An arginine projects from a helix of carbon monoxide dehydrogenase subunit G, placing a positive charge beside a patch of hydrophobic side chains. This surface is the target for a 65-residue minibinder, which meets it with its first and third helices.

Target sequence: MELNGEQLIAAPIPDVWKGLNDIDVLAKSIPGCEEISRVSPEEIHAKVMFKIGPVRARFSGKLFLSDVIPDQSCSMAFEGSGGAAGFAKGRSRVELKPAEGGTLVSYTTEASIGGKLGQIGGRLISASAKKIADDFFQRFAKELGGEVVPLESDPQE

Starting binder: SHYNFYHLGGDPREMRLIVKDVIKLLSKRGYSEEEVEKELEERLKKAKTFEEFLFVLFEIVFKYQ

Computed backbone of the complex, before any changes:
């Protein structure tokens, strides 16, 4: 699975970067976050309750940071397990650039999804992952005192 | 493509493909495509957001294991 996207956040780059490195901001930005902690400068653990309609699944995950360039970019490797629901493993890269009205946050993600979740089809998984990412950035922007600025991203058919 | 998804905020073409994928998946599990499609039509008519669209599809996939 691949997931790539861009979000324009109405905040200056230093504020966006500070927020992305603030464990309390992250806790409030991740939908369903029950626990999050920084185990080391490069390692974050989280427990997240995912609600999918009437279905609830708890995921325990680890995030490993690398190639960190402050106010500019970082890379992440991640892995998570939701028990019977499945597991996820992959990597992402996040880049910040100045843009009109704020900061353009660009991300590229590759992931392997297994278990029951791995059986539901690539398009449904990818669309769901994009929705989760969009929700994160909406909450994240609010924590910074701003909002996500809409980008033209949806083709019309 | 008998669904109109423009009011839900997602990409309507991609959303139609997702629905088609789910119907095919459940057909491979041995369920009637006609009955699955009918249930999807009934439930997706009530969806008011893209989030609700995704929840309906997930719920259906896990209902028909």

All structures and changes in binding described here come from computation, not experiment. Each variant is built on, and compared with, the best design so far, called the parent sequence.

What does L54F do to the binder's third helix, where Leu54 rests against the target's Ala127 and Lys131? Predicted affinity falls. The ring adds target Leu124 and Ser128 as partners, but binder Glu51 loses touch with Lys131, suggesting that the extra bulk disturbs the fit nearby.

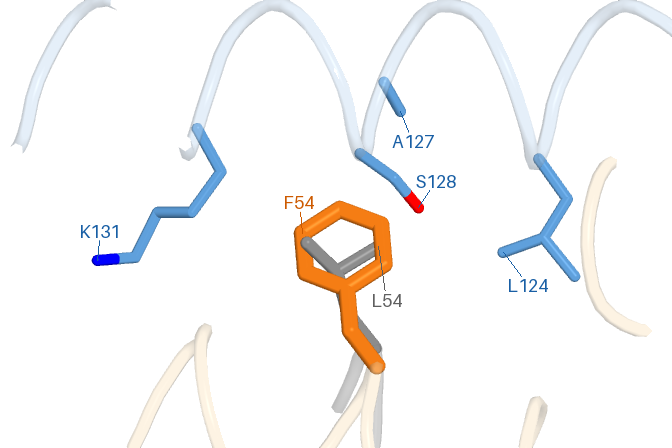
L54F beside Leu124, Ala127, Ser128 and Lys131, with the old side chain gray, the new one orange and target residues blue. The close-ups each come from a single predicted structure, whose polar contacts are dashed; the description keeps to bonds found in a majority of the models.

How does the smaller L54V fare, together with E14S at a glutamate that grazes the target's Arg123? Predicted binding is far weaker. No reliable model of the complex emerges, so there are no contacts to explain the loss or divide it between the substitutions.

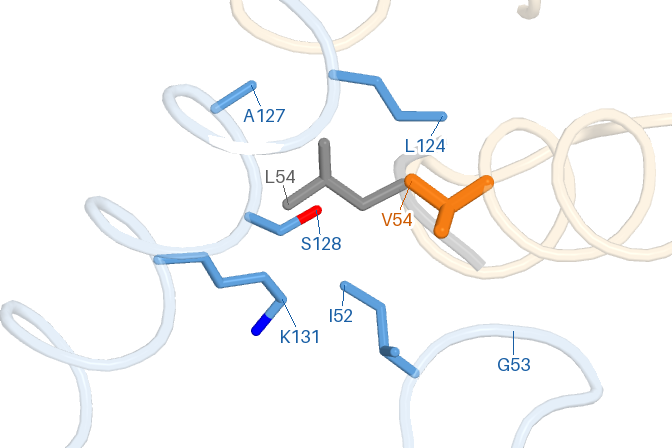
L54V with target Ile52, Gly53, Leu124, Ala127, Ser128 and Lys131.

What about E14D at that glutamate, paired with F50Y at a ring that skims target Ala127 and Lys131? Predicted affinity is about the same, and neither is kept. Asp14 has no stable partner and Tyr50 remains marginal, so both probably contribute little.

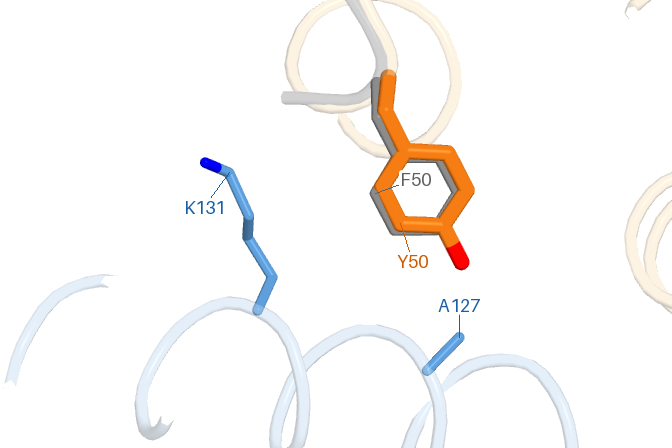
F50Y near target Ala127 and Lys131.

Binder Asp21 forms a salt bridge with target Arg123, and binder Glu59 leans on target Pro54, so what follows from D21N with E59A? The variant is far inferior by the score and cannot be placed on the target with confidence. Losing the charge opposite the arginine is a plausible cause, though shortening Glu59 may also matter.

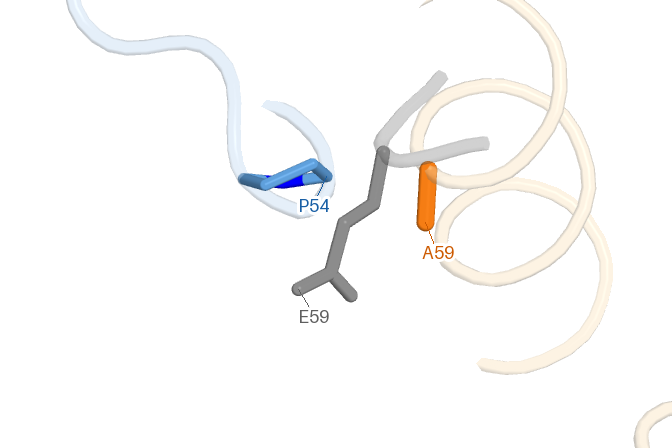
E59A next to target Pro54.

What happens with L25I and F58Y, where the leucine touches target Ile120 and the phenylalanine sits among target Ile52, Ile120, Leu124 and Ser128? The pair is expected to enhance affinity and enters the parent sequence. Both positions keep their partners, and the tyrosine adds a hydrogen bond to Ser128. Binder Phe62 also gains Ile120, while Leu54 loses Ala127. A hydroxyl seems well suited to this polar spot in a greasy patch, but the effect of L25I cannot be separated out.

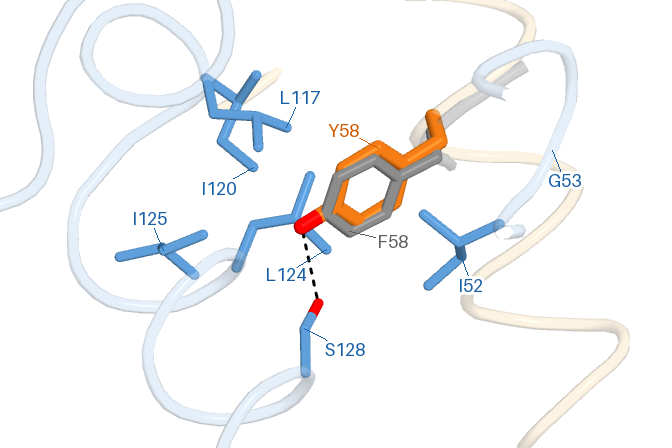
F58Y among target residues including Ile52, Ile120, Leu124 and Ser128.

Do I23L and A47V matter, given that neither binder residue has lasting contact with the target? Predicted affinity falls sharply. The new side chains also stay off the target, and an added contact between binder Phe62 and target Pro54 offers no clear explanation. The trouble may lie within the binder's own fold.

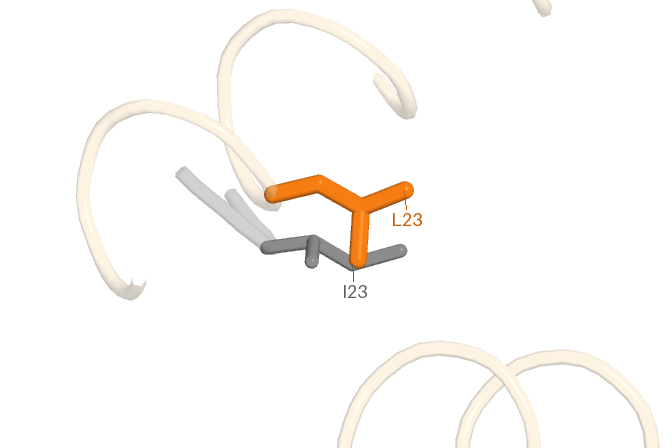
I23L, with no target residue near enough to draw.

What comes of S32D, in a binder loop clear of the target, plus F55Y, at a ring now lying against target Gly53? Predicted binding is essentially unchanged, so the parent sequence stays. Tyr55 keeps the glycine contact, and Asp32 finds no partner.

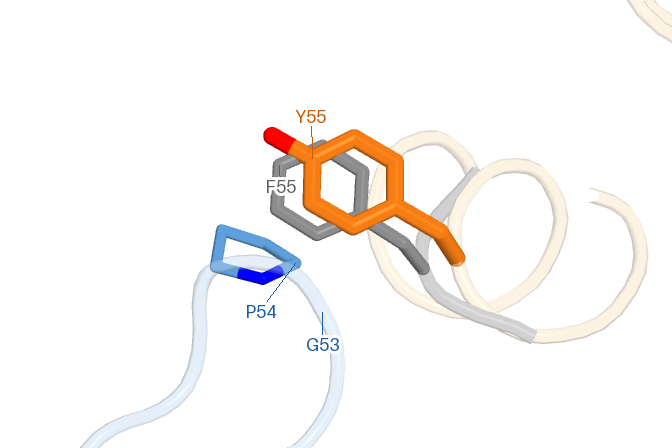
F55Y beside target Gly53 and Pro54.

And if F55Y comes with L26V, at a first-helix leucine with no regular target contact? Predicted affinity rises, and both substitutions are carried forward. Tyr55 still meets Gly53 and Val26 stays off the target, so the contacts leave the gain unexplained. Comparison with the previous variant hints that Val26 helps, perhaps by adjusting how the binder's helices fit together.

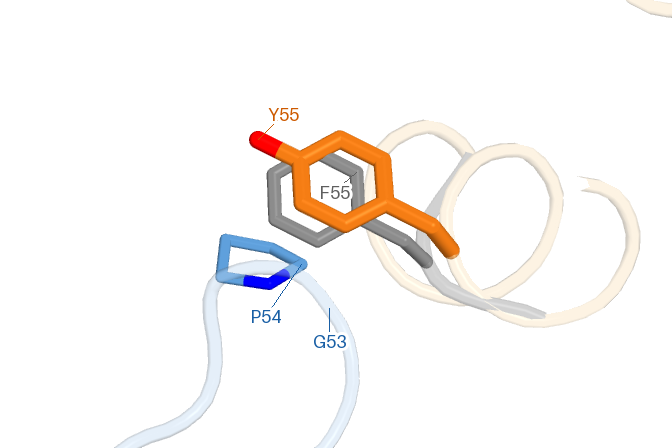
F55Y in this variant, again with target Gly53 and Pro54.

How does I25W play out, putting a large ring where binder Ile25 touches target Ile120? It is expected to reduce affinity. Trp25 keeps Ile120 and forms a hydrogen bond to the backbone of target Gln119, but binder Phe62 loses Ile120. The new bond apparently does not repay the disturbed packing.

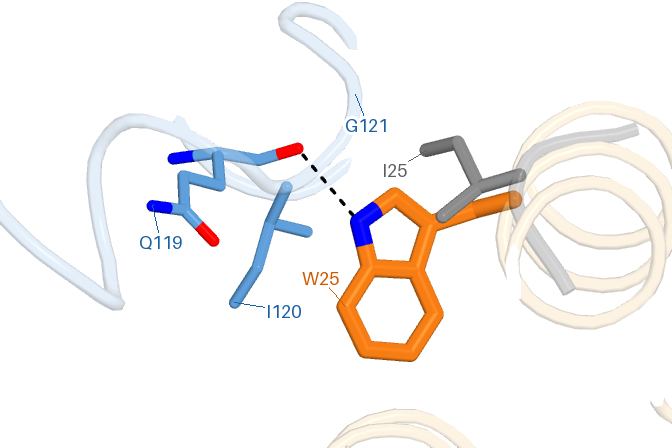
I25W with target Gln119, Ile120 and Gly121.

Binder Leu17 lies along target Arg123, and binder Phe62 meets target Val55, Lys116 and Ile120, so what do L17K and F62W do? Predicted binding is weaker. Those contacts persist and Trp62 adds target Pro54, but binder Tyr58 no longer nestles against Ser128. Either a positive charge beside the arginine or the bulkier ring could be responsible.

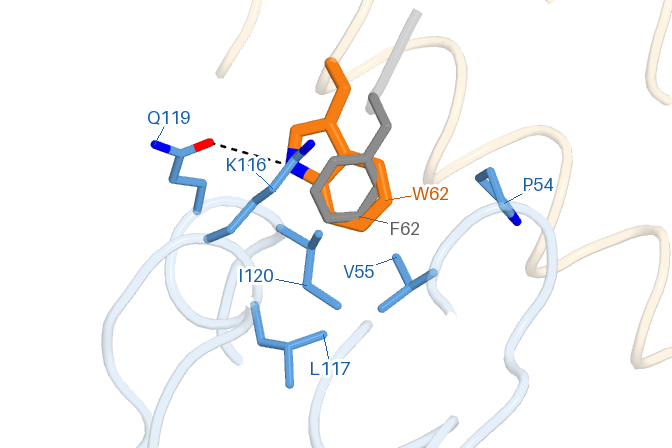
F62W among target residues including Pro54, Val55, Lys116 and Ile120.

What does A47V do alone, at a loop alanine outside the interface? The variant is inferior by the score. Val47 makes no stable target contact, and binder Phe62 again picks up Pro54. The branched side chain may strain the loop leading into the third helix, and it probably accounts for part of the earlier loss alongside I23L.

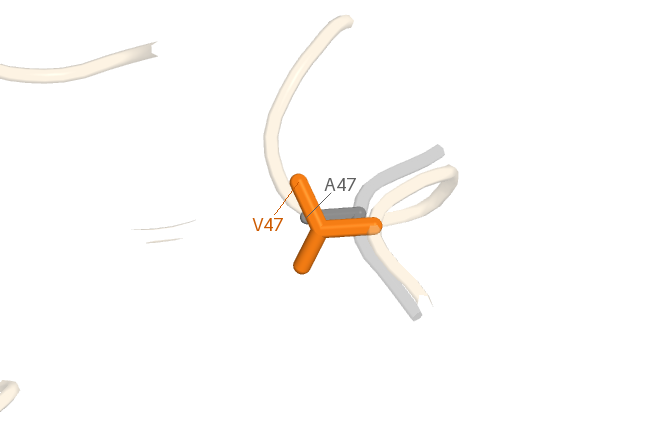
A47V, with no target residue within drawing distance.

What is the effect of D21G with Y58S, replacing both the partner of target Arg123 and the ring bonded to target Ser128? Predicted affinity drops steeply. Gly21 loses the salt bridge, and Ser58 only brushes the hydrophobic patch. New contacts from binder Phe62 to Pro54 and binder Gln65 to Gln119 do not compensate. Both losses probably count, and glycine may also loosen the helix.

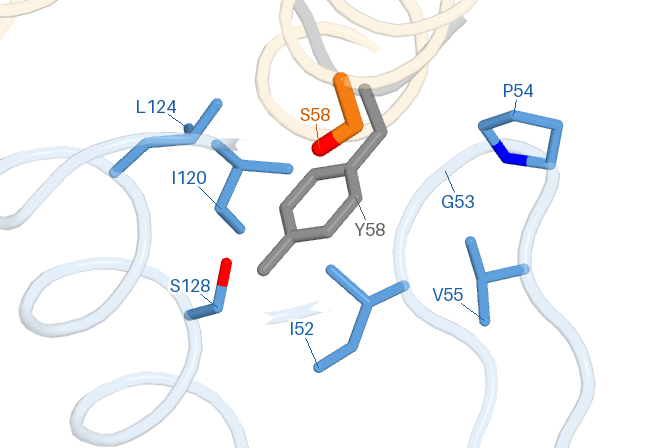
Y58S facing target residues including Ile52, Ile120, Leu124 and Ser128.

What if the same tyrosine undergoes Y58I, along with Y55N at the ring beside target Gly53? Predicted affinity holds roughly level, and the parent sequence is retained. Asn55 still meets Gly53, while Ile58 touches target Ile52, Gly53 and Leu124 without bonding to Ser128. Binder Glu51 also comes near the like-charged target Asp135. Hydrophobic bulk at position 58 may therefore matter more than the hydrogen bond, unless Asn55 is offsetting a loss.

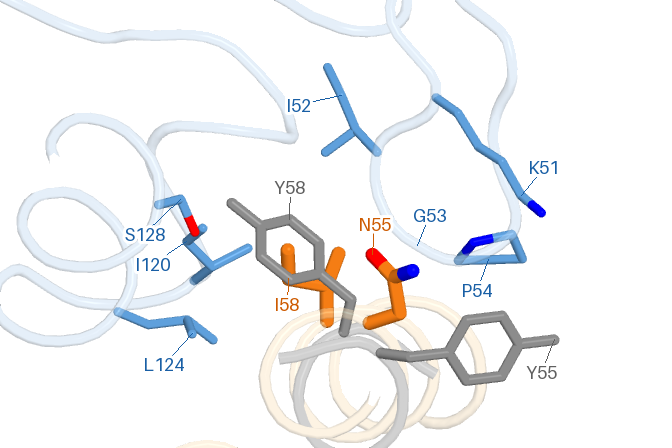
Y58I and Y55N with target residues including Ile52, Gly53, Leu124 and Ser128.

How does F62K fare, bringing a charge to the spot where the binder's ring meets target Val55, Lys116 and Ile120? Predicted binding is much weaker. Lys62 gives up all those partners and touches only Pro54. Lysine probably covers this nonpolar surface poorly, and Lys116 may repel it.

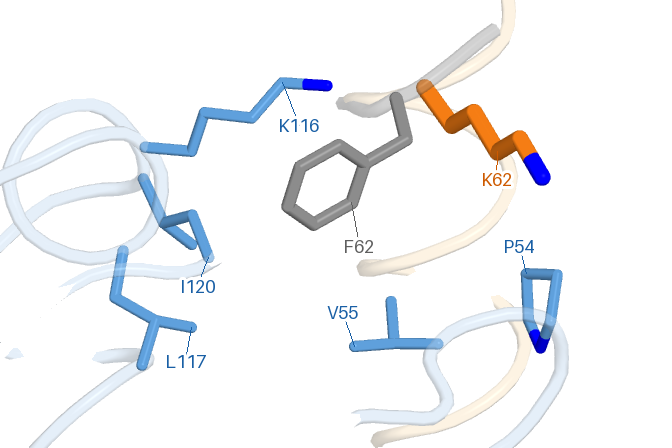
F62K with target Pro54, Val55, Lys116, Leu117 and Ile120.

What does G10Y change, at a binder loop glycine with no settled target contact? The variant is superior by the score and becomes the parent sequence. Tyr10 reaches target Ala127 and Lys130, and binder Phe50 settles against Ala127. The ring likely extends the interface by covering the alanine and the hydrocarbon stem of the lysine.

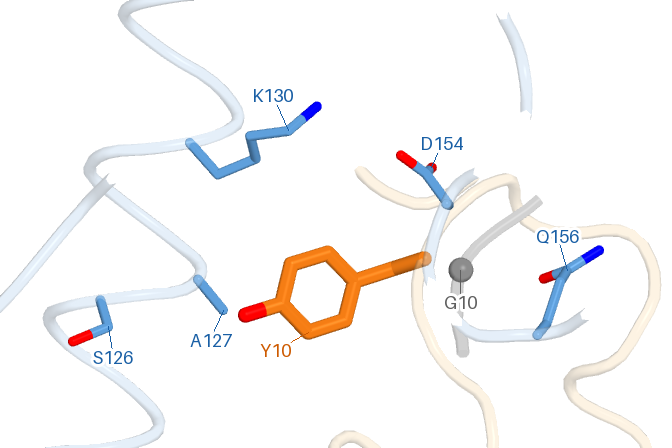
G10Y near target Ser126, Ala127, Lys130, Asp154 and Gln156.

What results from I18L and L54I, where binder Ile18 touches target Arg123 and Leu124, and binder Leu54 now touches target Ile52 and Lys131? The pair is expected to reduce affinity greatly. Leu18 adds Ala127, but Ile54 merely grazes the target. Contacts shift along the third helix, with Tyr58 no longer resting on Ser128 and Glu59 leaving Pro54 as Tyr55 and Tyr58 reach it. Isoleucine, like valine, branches close to the backbone and may fit position 54 badly, although neither is tested alone.

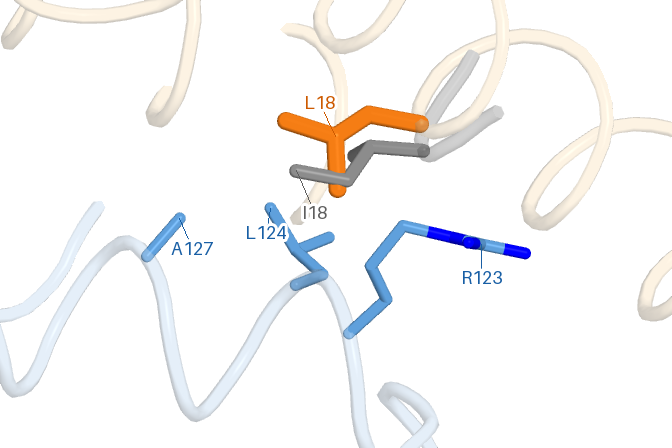
I18L beside target Arg123, Leu124 and Ala127.

The best design overall carries G10Y, L25I, L26V, F55Y and F58Y. Its predicted binding is far stronger than that of the starting binder, and its interface is modelled with confidence.

Final binder: SHYNFYHLGYDPREMRLIVKDVIKIVSKRGYSEEEVEKELEERLKKAKTFEEFLYVLYEIVFKYQ

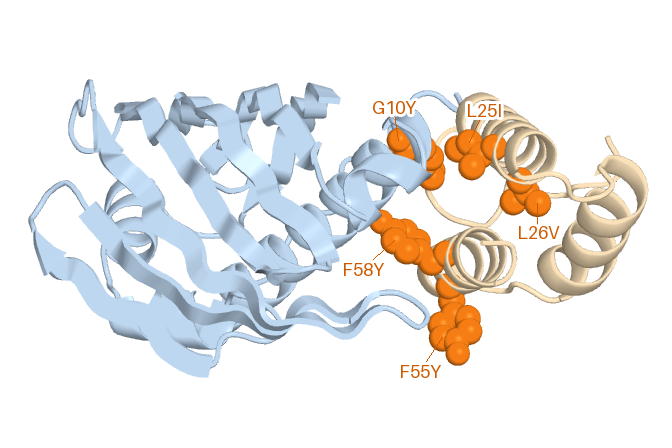
The whole final complex, with the target pale blue, the binder pale orange and side chains that differ from the start as orange spheres.

Against this target, the predictions favor a hydrophobic face over Ile52, Val55, Ile120 and Leu124, supplied by binder Ile18, Ile25, Leu54, Leu57, Tyr58, Val61 and Phe62. Position 58 appears to need a substantial, largely nonpolar side chain, with tyrosine also able to bond to target Ser128. Of the residues tried, leucine does best at 54, phenylalanine at 62 and a medium aliphatic side chain at 25. Around this core, the favored designs flank target Arg123 with Asp21 and Leu17, and lay Tyr10 over target Ala127 and Lys130.

The predictions argue against lysine at binder position 62, oversized rings at 25 and 54, and valine in the loop at 47. Less certainly, because the evidence comes from paired substitutions, they also disfavor removing the acid at 21, adding a positive charge at 17, shrinking 58 to serine, or placing valine or isoleucine at 54.